# Substitutions in a nanobody against a Parachela globin

A glutamate on one helix of the target, a globin domain-containing protein from Parachela, placed its negative charge where the CDR1 and CDR3 loops of the starting nanobody met. All structures and effects of substitutions described here were inferred by computation, not measured.

Target sequence: MGSKPSKSSSKSKEKNNTKSTADTNNQLPQQAAPAIDPRFPLTARDKFSLVKSWKTFSRNLESAGKEMLLKLFIEHPDMKDLFPKFKAKTPDQLRNDESFEEAALAHITPYDQAVQDSDNVDILLTNLKRVGRQHKTVPGFQESYFERMEKCLVFALQTTLADAYTENMERIYKIWISWTTEKIREGFRE

Starting nanobody: QVQLVETGGGLVQAGGSLRLSCVASGGTFIIIKMGWFRQAPGKERDFVAGIIWANGKTYYQDSVKGRFTISRDNAKNTVYLQMNSLKPEDTAVYYCKAGLFIIGDELEPEQVWGRGTLVTVSS

Predicted starting complex, target first:
Amino acid sequence: MGSKPSKSSSKSKEKNNTKSTADTNNQLPQQAAPAIDPRFPLTARDKFSLVKSWKTFSRNLESAGKEMLLKLFIEHPDMKDLFPKFKAKTPDQLRNDESFEEAALAHITPYDQAVQDSDNVDILLTNLKRVGRQHKTVPGFQESYFERMEKCLVFALQTTLADAYTENMERIYKIWISWTTEKIREGFRE
Amino acid sequence: QVQLVETGGGLVQAGGSLRLSCVASGGTFIIIKMGWFRQAPGKERDFVAGIIWANGKTYYQDSVKGRFTISRDNAKNTVYLQMNSLKPEDTAVYYCKAGLFIIGDELEPEQVWGRGTLVTVSS
Repeated sequence: MGSKPSKSSSKSKEKNNTKSTADTNNQLPQQAAPAIDPRFPLTARDKFSLVKSWKTFSRNLESAGKEMLLKLFIEHPDMKDLFPKFKAKTPDQLRNDESFEEAALAHITPYDQAVQDSDNVDILLTNLKRVGRQHKTVPGFQESYFERMEKCLVFALQTTLADAYTENMERIYKIWISWTTEKIREGFRE
Repeated sequence: QVQLVETGGGLVQAGGSLRLSCVASGGTFIIIKMGWFRQAPGKERDFVAGIIWANGKTYYQDSVKGRFTISRDNAKNTVYLQMNSLKPEDTAVYYCKAGLFIIGDELEPEQVWGRGTLVTVSS
């Protein structure tokens, strides 16, 4: 019984093109949310949950990025050697290091941009593949290292969201992160 | 190859306002952070204000909070510093600083400084 006039959400008044043809009853039509691009790995409902949860997570993006990159260095000390400026510094020194914050921001920003671009999959794919291509020039970098970063992002999400990192959000994030990582890896292979 | 160019410095009376601009150009890069530092004669270079490029989050030294506003124009690779209620102790050379990736470089950002622009606040 969905007869409540959810009128506020059923009338698109934006200047953007609408997909619906105005050919039905003058009643409030059942305007579905715009169709999700079939290349995107989530349903419209799960994408909405992702965007909302990510907004909370990214309130302090620099801290989120630092937690991700520190986790990477702790779990994979050999990855730290890919960062000449950081390899001789302790975790406490890194937490207060401006260059480390900038590196952390740079490494989490592609995921943040990917959430922002979730309604434009052409741009999303272009940007994710570019991230992958950019790593081809890093001496000693291997494609499998992208999975290491993926796990560190999951850790940062768990730590920052705490109780809001529910079983349902974990399912959504793991699908999205795995897909995102594969697109980065596709760019790396190109 | 990447350069930062500051403009907008000058002489102003106490209580006045100035707006500084800094444009990043030269090459292909991704801006991570930009900010302003200042150096008074005989003193070390001190942080004034900064902005995280991705989300626009701003930071200020306590002594300028409420008087100075940092902002950015993504399309122009430009950061601004609006300085209001200027005081003689704000007299300094103001430097723009950017943390950025130069496309094709390593996993670490590069730090780039501008040449500075002089701000003089007379009493």

Numbering is sequential along each chain and follows no antibody scheme. The glutamate, target Glu102, lay near the nonpolar Leu105 and Ala106. The binder's CDR2 reached target Glu62, while its CDR3 covered a hydrophobic patch of Leu82, Phe83 and Val138. Each variant was built from, and compared with, the best design so far, called the incumbent.

## Y59H + Q111N

Binder Tyr59 hydrogen-bonded to target Glu62, and binder Gln111 to Glu102. With Y59H + Q111N, predicted binding weakened relative to the incumbent, and no reliable pose emerged. Both new side chains were shorter and may have fallen short of their glutamates, but this variant could not separate their effects.

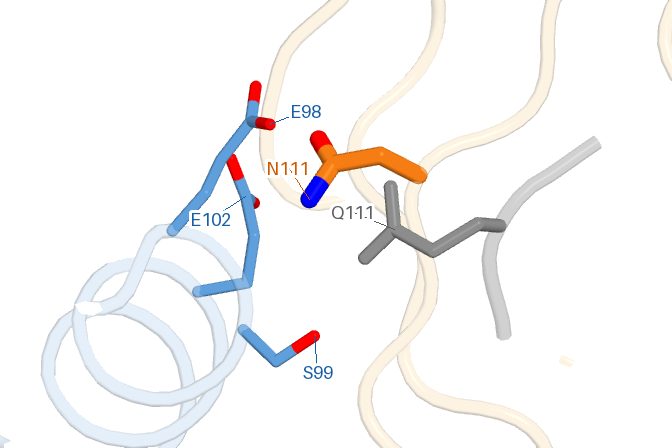
Q111N is shown with the old side chain in gray, the new one in orange, and target Glu98, Ser99 and Glu102 in blue. Throughout, dashed lines are the polar contacts of just the one model drawn; only those that persist from model to model count as bonds in the text.

## K57D + E106L + Q111K

Binder Lys57 formed a salt bridge with target Glu62 and a hydrogen bond with Asn60. Binder Glu106 grazed Pro84, and Gln111 bonded to Glu102. Modelling K57D + E106L + Q111K suggested poorer binding. The pose was uncertain, although repulsion between the new aspartate and Glu62 was one plausible cost.

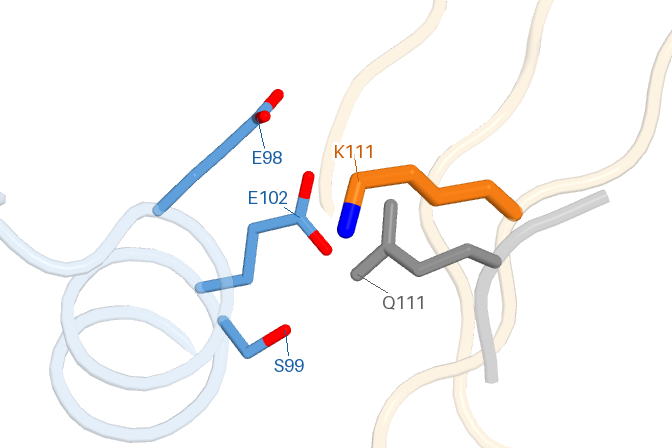
Q111K is shown with target Glu98, Ser99 and Glu102.

## I30G + I52M + Q111T

In the binder, Ile30 brushed target Gln134, Ile52 rested against Glu62 and Leu105, and Gln111 bonded to Glu102. I30G + I52M + Q111T was predicted to leave binding about as strong as before, so the incumbent stayed. The nanobody took a different pose, with the Gly30 backbone bonded to target Gln113, Met52 against Glu102 and Leu105, and Thr111 lacking a steady partner. Gains and losses may have cancelled.

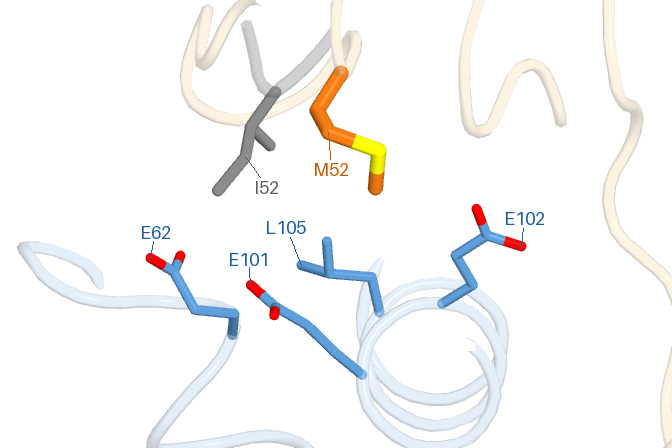
I52M is shown with target Glu62, Glu101, Glu102 and Leu105.

## T28N

Binder Thr28, in CDR1, had no lasting contact with the target. With T28N, predicted binding was essentially unchanged, and the substitution was not kept. Asn28 found no partner either, which probably explained why exchanging these small polar residues mattered little here.

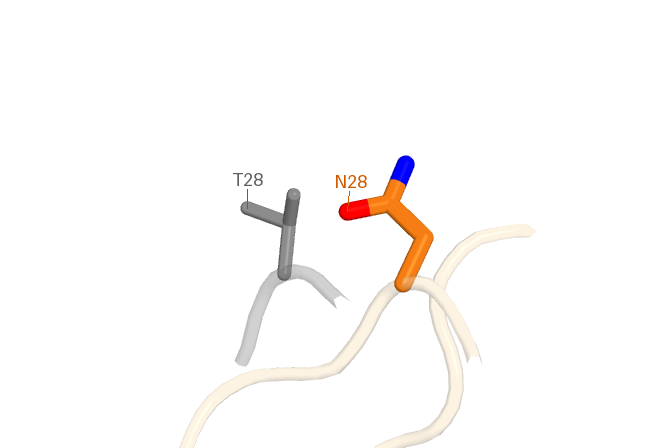
T28N is shown with no target residue near enough to draw.

## Q111N

Q111N shortened the binder side chain that hydrogen-bonded to target Glu102 by one methylene group. The calculation suggested poorer binding and gave no dependable pose. Because the amide was retained, reach seemed to matter in the starting arrangement. The shorter threonine had been tolerated, but alongside other substitutions and in a different pose.

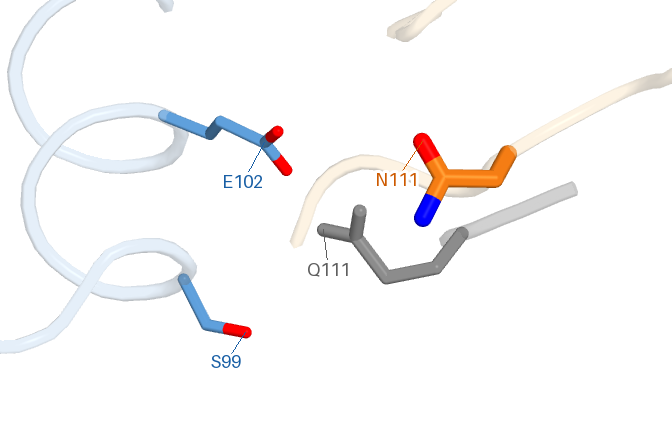
Q111N is shown with target Ser99 and Glu102.

## K33G + K57R + Q111R

Binder Lys33 formed a salt bridge with target Glu101 and lay against Glu102 and Leu105, while Lys57 engaged Asn60 and Glu62, and Gln111 engaged Glu102. K33G + K57R + Q111R rendered the nanobody a far weaker predicted binder, with no trustworthy placement. Glycine removed both charge and packing surface, though the bulky arginines may also have contributed.

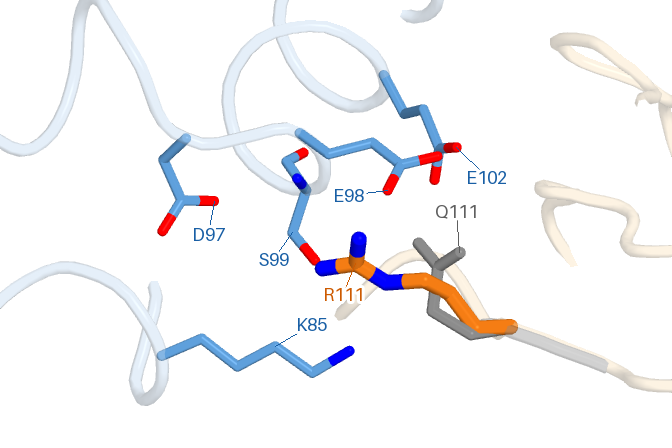
Q111R, laid onto the earlier design's pose, is shown with target Lys85, Asp97, Glu98, Ser99 and Glu102.

## L107H

Binder Leu107, in CDR3, nestled against target Leu82, Phe83 and Val138. With L107H, predicted binding weakened relative to the incumbent. The new contacts could not be assigned, but a polar, flat imidazole probably suited this hydrophobic patch less well than leucine did.

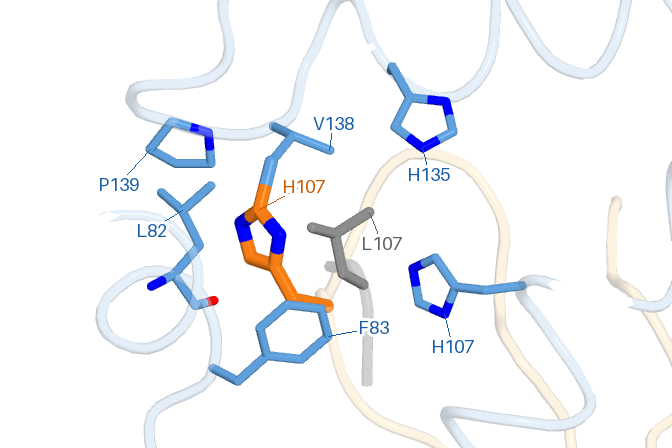
L107H is shown with target Leu82, Phe83, His107, His135, Val138 and Pro139.

## I103F

Binder Ile103, also in CDR3, only skimmed target Gln134. Modelling I103F suggested better binding, and this variant became the incumbent. Phe103 packed against Gln134, its broad ring presumably filling space that isoleucine could not. Nearby, the binder's Gly104 backbone bonded to target Thr137, and Leu107 gained packing and a backbone hydrogen bond with target His107. Binder Glu108 lost its packing against Pro84.

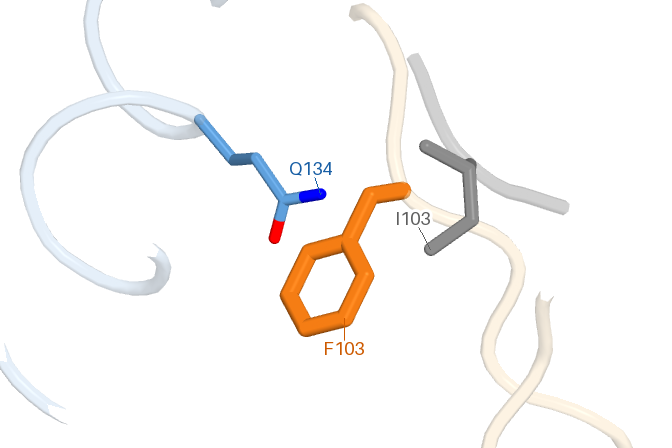
I103F is shown with target Gln134.

## N55Q + G104S

Binder Asn55, in CDR2, hydrogen-bonded to target Glu62 and the Arg59 backbone, while the Gly104 backbone bonded to Thr137. N55Q + G104S rendered the nanobody a stronger predicted binder, and both substitutions were carried forward.

In a shifted pose, Gln55 lay against target Leu61 and bonded to Thr109 and Asp112, while Ser104 kept the backbone bond. Binder Phe101 gained packing against Phe83, Ala103 and His107, whereas Ile52 left Glu62 and Lys57 left both Glu62 and Asn60. Glutamine's longer reach may have helped, as may serine's lower flexibility compared with glycine.

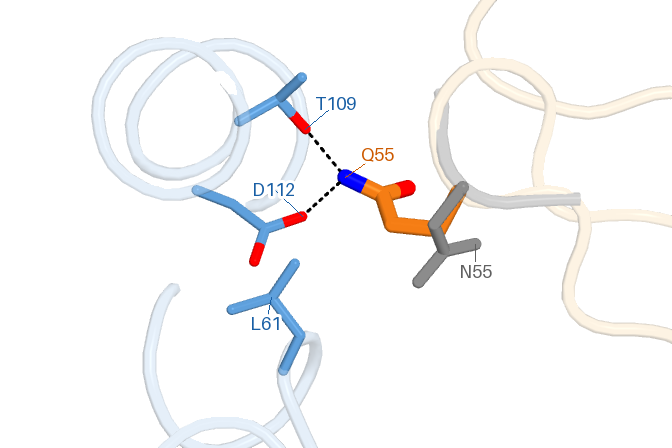
N55Q, with the old binder laid onto the new pose, is shown with target Leu61, Thr109 and Asp112.

## T28N + I52R + E106Q

Binder Thr28 still lacked a partner, Ile52 touched target Leu105, and Glu106 rested on Pro84. With T28N + I52R + E106Q, predicted binding was about level with the incumbent, which was retained. Arg52 added a salt bridge to Glu62 while still touching Leu105, Gln106 stayed on Pro84, and Asn28 grazed Gln134 and Thr137. Losses elsewhere, including the Ser104 backbone bond and Ile32's packing against Glu102, may have offset the gains.

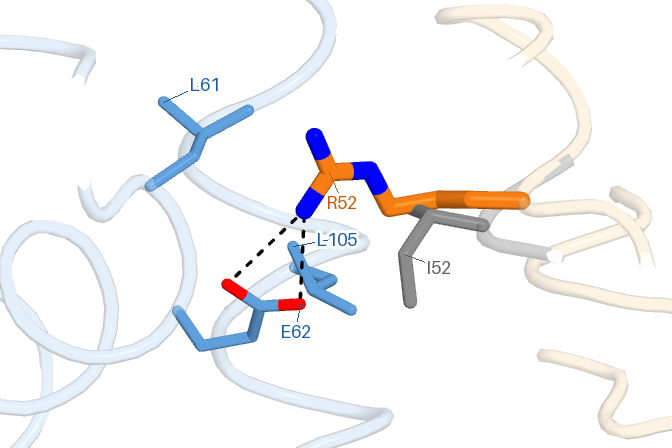
I52R is shown with target Leu61, Glu62 and Leu105.

## T28N

T28N was next made alone in this incumbent, where binder Thr28 again had no steady contact. The calculation suggested far poorer binding and produced no reliable pose. The contacts did not explain why a previously neutral substitution now cost so much.

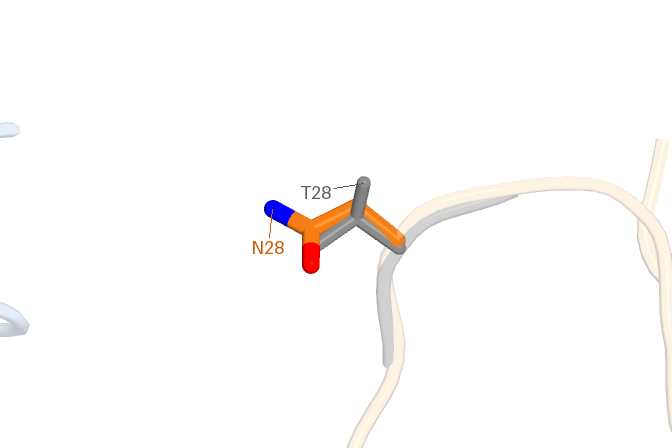
T28N, laid onto the earlier design's pose, is shown with no target residue within drawing distance.

## T28N + I52R + P109V

Binder Thr28 was unengaged and Ile52 touched target Leu105. Binder Pro109, in CDR3, lay against Phe86 and Ser99, with its backbone bonded to Lys85. T28N + I52R + P109V was predicted to make the nanobody more potent at binding, and all three substitutions entered the incumbent.

The pose shifted. Asn28 packed against target Gln134 and bonded to Thr137, Arg52 formed a salt bridge with Glu62, and Val109 rested on Glu102. The binder's Phe29 backbone also bonded to Gln134, and Ile30 reached target Thr109 and Pro110, while the links from Lys33 to Glu101 and Gln55 to Thr109 were lost. Removing proline may have let CDR3 adjust and CDR1 approach, but P109V was never tested alone.

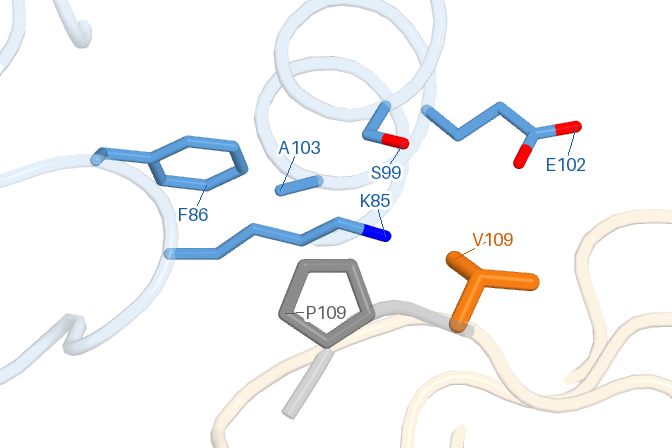
P109V is shown with target Lys85, Phe86, Ser99, Glu102 and Ala103.

## F101W + F103R + D105S

Binder Phe101 covered target Ala103, Ala106 and His107. Binder Phe103 lay against Gln134, His135 and Val138, with a backbone bond to Thr137, and Asp105 touched Pro139. With F101W + F103R + D105S, predicted binding weakened greatly, and the pose was unresolved. Tryptophan may have been too large, or arginine a poor replacement for aromatic packing, and a cost from serine could not be excluded.

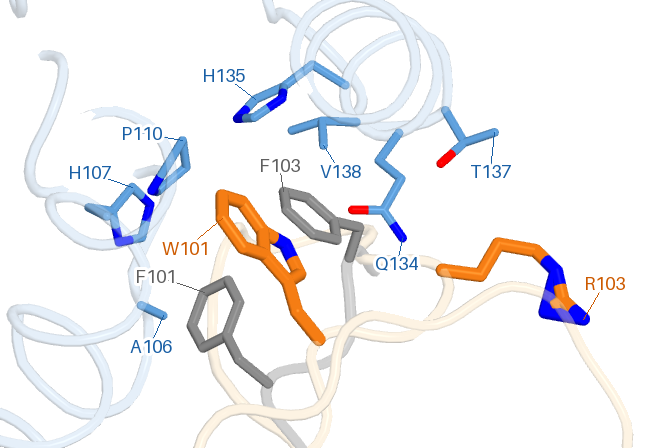
F101W and F103R are shown with target Ala106, His107, Gln134, His135 and Val138, among others.

## F29H + S104G

Binder Phe29 bonded to target Gln134 through its backbone, and Ser104 lightly touched Thr137, Val138 and Pro139. Modelling F29H + S104G suggested little change in binding, so the incumbent stood. Both new residues kept those contacts, which apparently depended little on the side chains. Elsewhere, binder Asn28 gained bonds to Gln134 as Ile30 left Thr109 and Pro110.

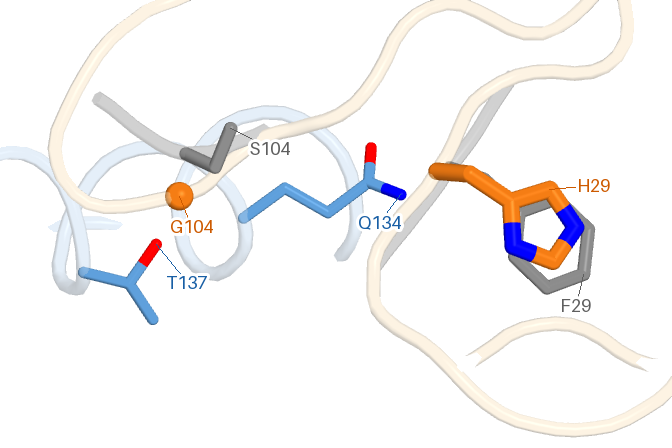
S104G and F29H are shown with target Gln134 and Thr137.

## I32M + K33R + D105R

Binder Ile32 sat against target Leu105 and Ala106, Lys33 now paired with Glu102, and Asp105 touched Pro139. I32M + K33R + D105R rendered the nanobody a much weaker predicted binder. Each new residue kept its predecessor's partners, but binder Ile30 lost Thr109 and Pro110, and Gln55 lost a bond to target Ser58. Similar losses had been tolerated in the preceding variant, so the contacts did not account for so large a drop.

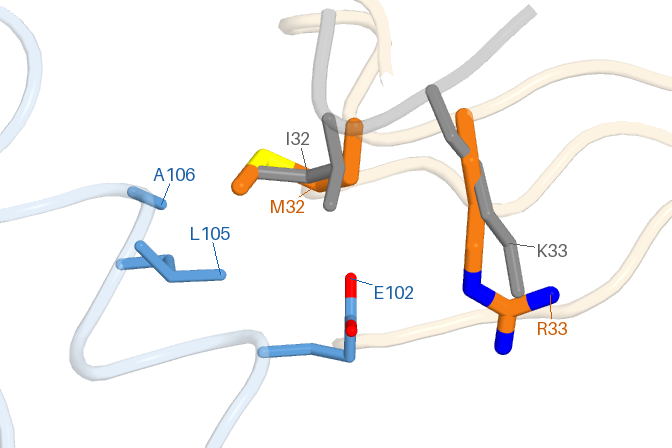
I32M and K33R are shown with target Glu102, Leu105 and Ala106.

## A54T + S104V + L107K

Binder Ala54 brushed target Leu61, Thr109 and Asp112, Ser104 skimmed Thr137 through Pro139, and Leu107 occupied the hydrophobic patch. With A54T + S104V + L107K, predicted binding fell far below that of the incumbent.

In a shifted pose, Thr54 bonded to target Thr109 and, through its backbone, Gln116, while Val104 remained peripheral. Lys107 left Leu82 and bonded to target His107 and His135. Partly burying a charge may have cost more than the new bonds repaid, consistent with the L107H result.

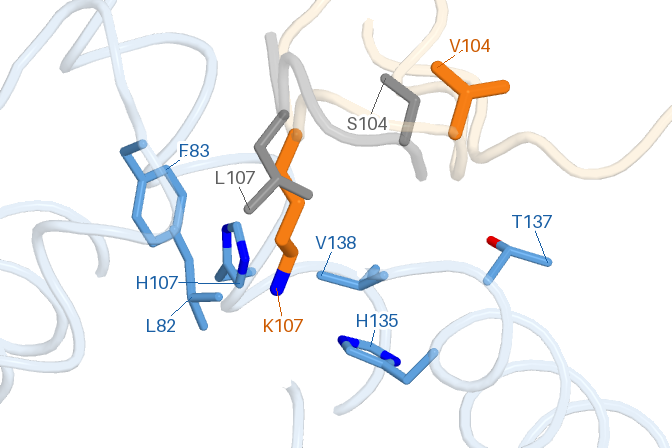
L107K and S104V are shown with target Leu82, Phe83, His107, His135, Thr137 and Val138.

## N28V + I32S + F101Y

Binder Asn28 engaged target Gln134 and Thr137, Ile32 met Leu105 and Ala106, and Phe101 covered Ala103, Ala106 and His107. Modelling N28V + I32S + F101Y suggested far poorer binding, without a credible pose. Valine's side chain could not hydrogen-bond, serine offered less nonpolar surface, and tyrosine added a hydroxyl at a packing position. Any of these could have contributed.

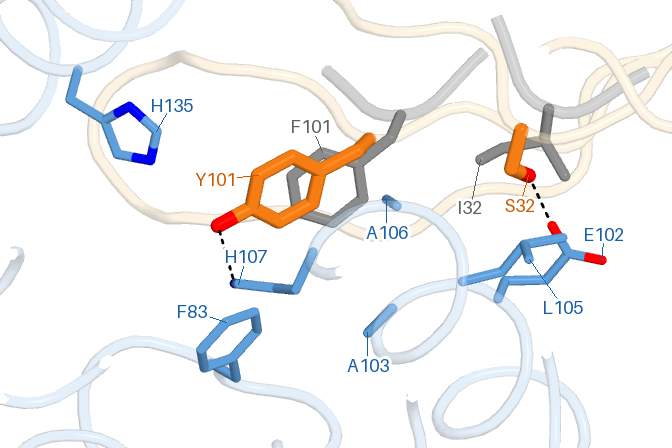
F101Y and I32S are shown with target Phe83, Glu102, Ala103, Leu105, Ala106, His107 and His135.

## The final design and what the target favored

The best design came from the T28N + I52R + P109V variant and also carried I103F, N55Q and G104S. Its predicted binding was far better than that of the start, and its interface was modelled with confidence.

Final nanobody: QVQLVETGGGLVQAGGSLRLSCVASGGNFIIIKMGWFRQAPGKERDFVAGIRWAQGKTYYQDSVKGRFTISRDNAKNTVYLQMNSLKPEDTAVYYCKAGLFIFSDELEVEQVWGRGTLVTVSS

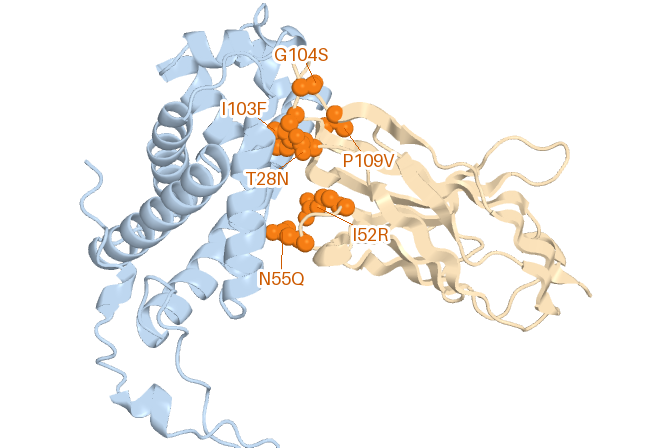
The final complex is shown with the target in pale blue, the binder in pale orange, and side chains that differ from the start as orange spheres.

The predictions favored a nonpolar core to the interface. In CDR3, this meant phenylalanine at 101 against target Ala103, Ala106 and His107, phenylalanine at 103 against Gln134, His135 and Val138, and leucine at 107 on Leu82, Phe83 and Val138. Single substitutions supported the choices at 103 and 107 most directly. In CDR1, the aliphatic Ile30 and Ile32 covered the helix around target Ala106.

Around this core, the favored design paired opposite charges: binder Lys33 with target Glu102, Arg52 with Glu62, and Glu108 with Lys85. Amides at binder positions 28 and 55 bonded to Thr137 and Ser58, although Asn28 accompanied a gain only alongside Arg52 and Val109.

The predictions disfavored polar or charged residues at binder position 107, asparagine at 111 in the starting design, and combinations that replaced the CDR3 phenylalanines, altered Ile32 or Lys33, or set an acid opposite target Glu62. Added hydrogen bonds were no guarantee of better predicted binding when the nonpolar core was disturbed.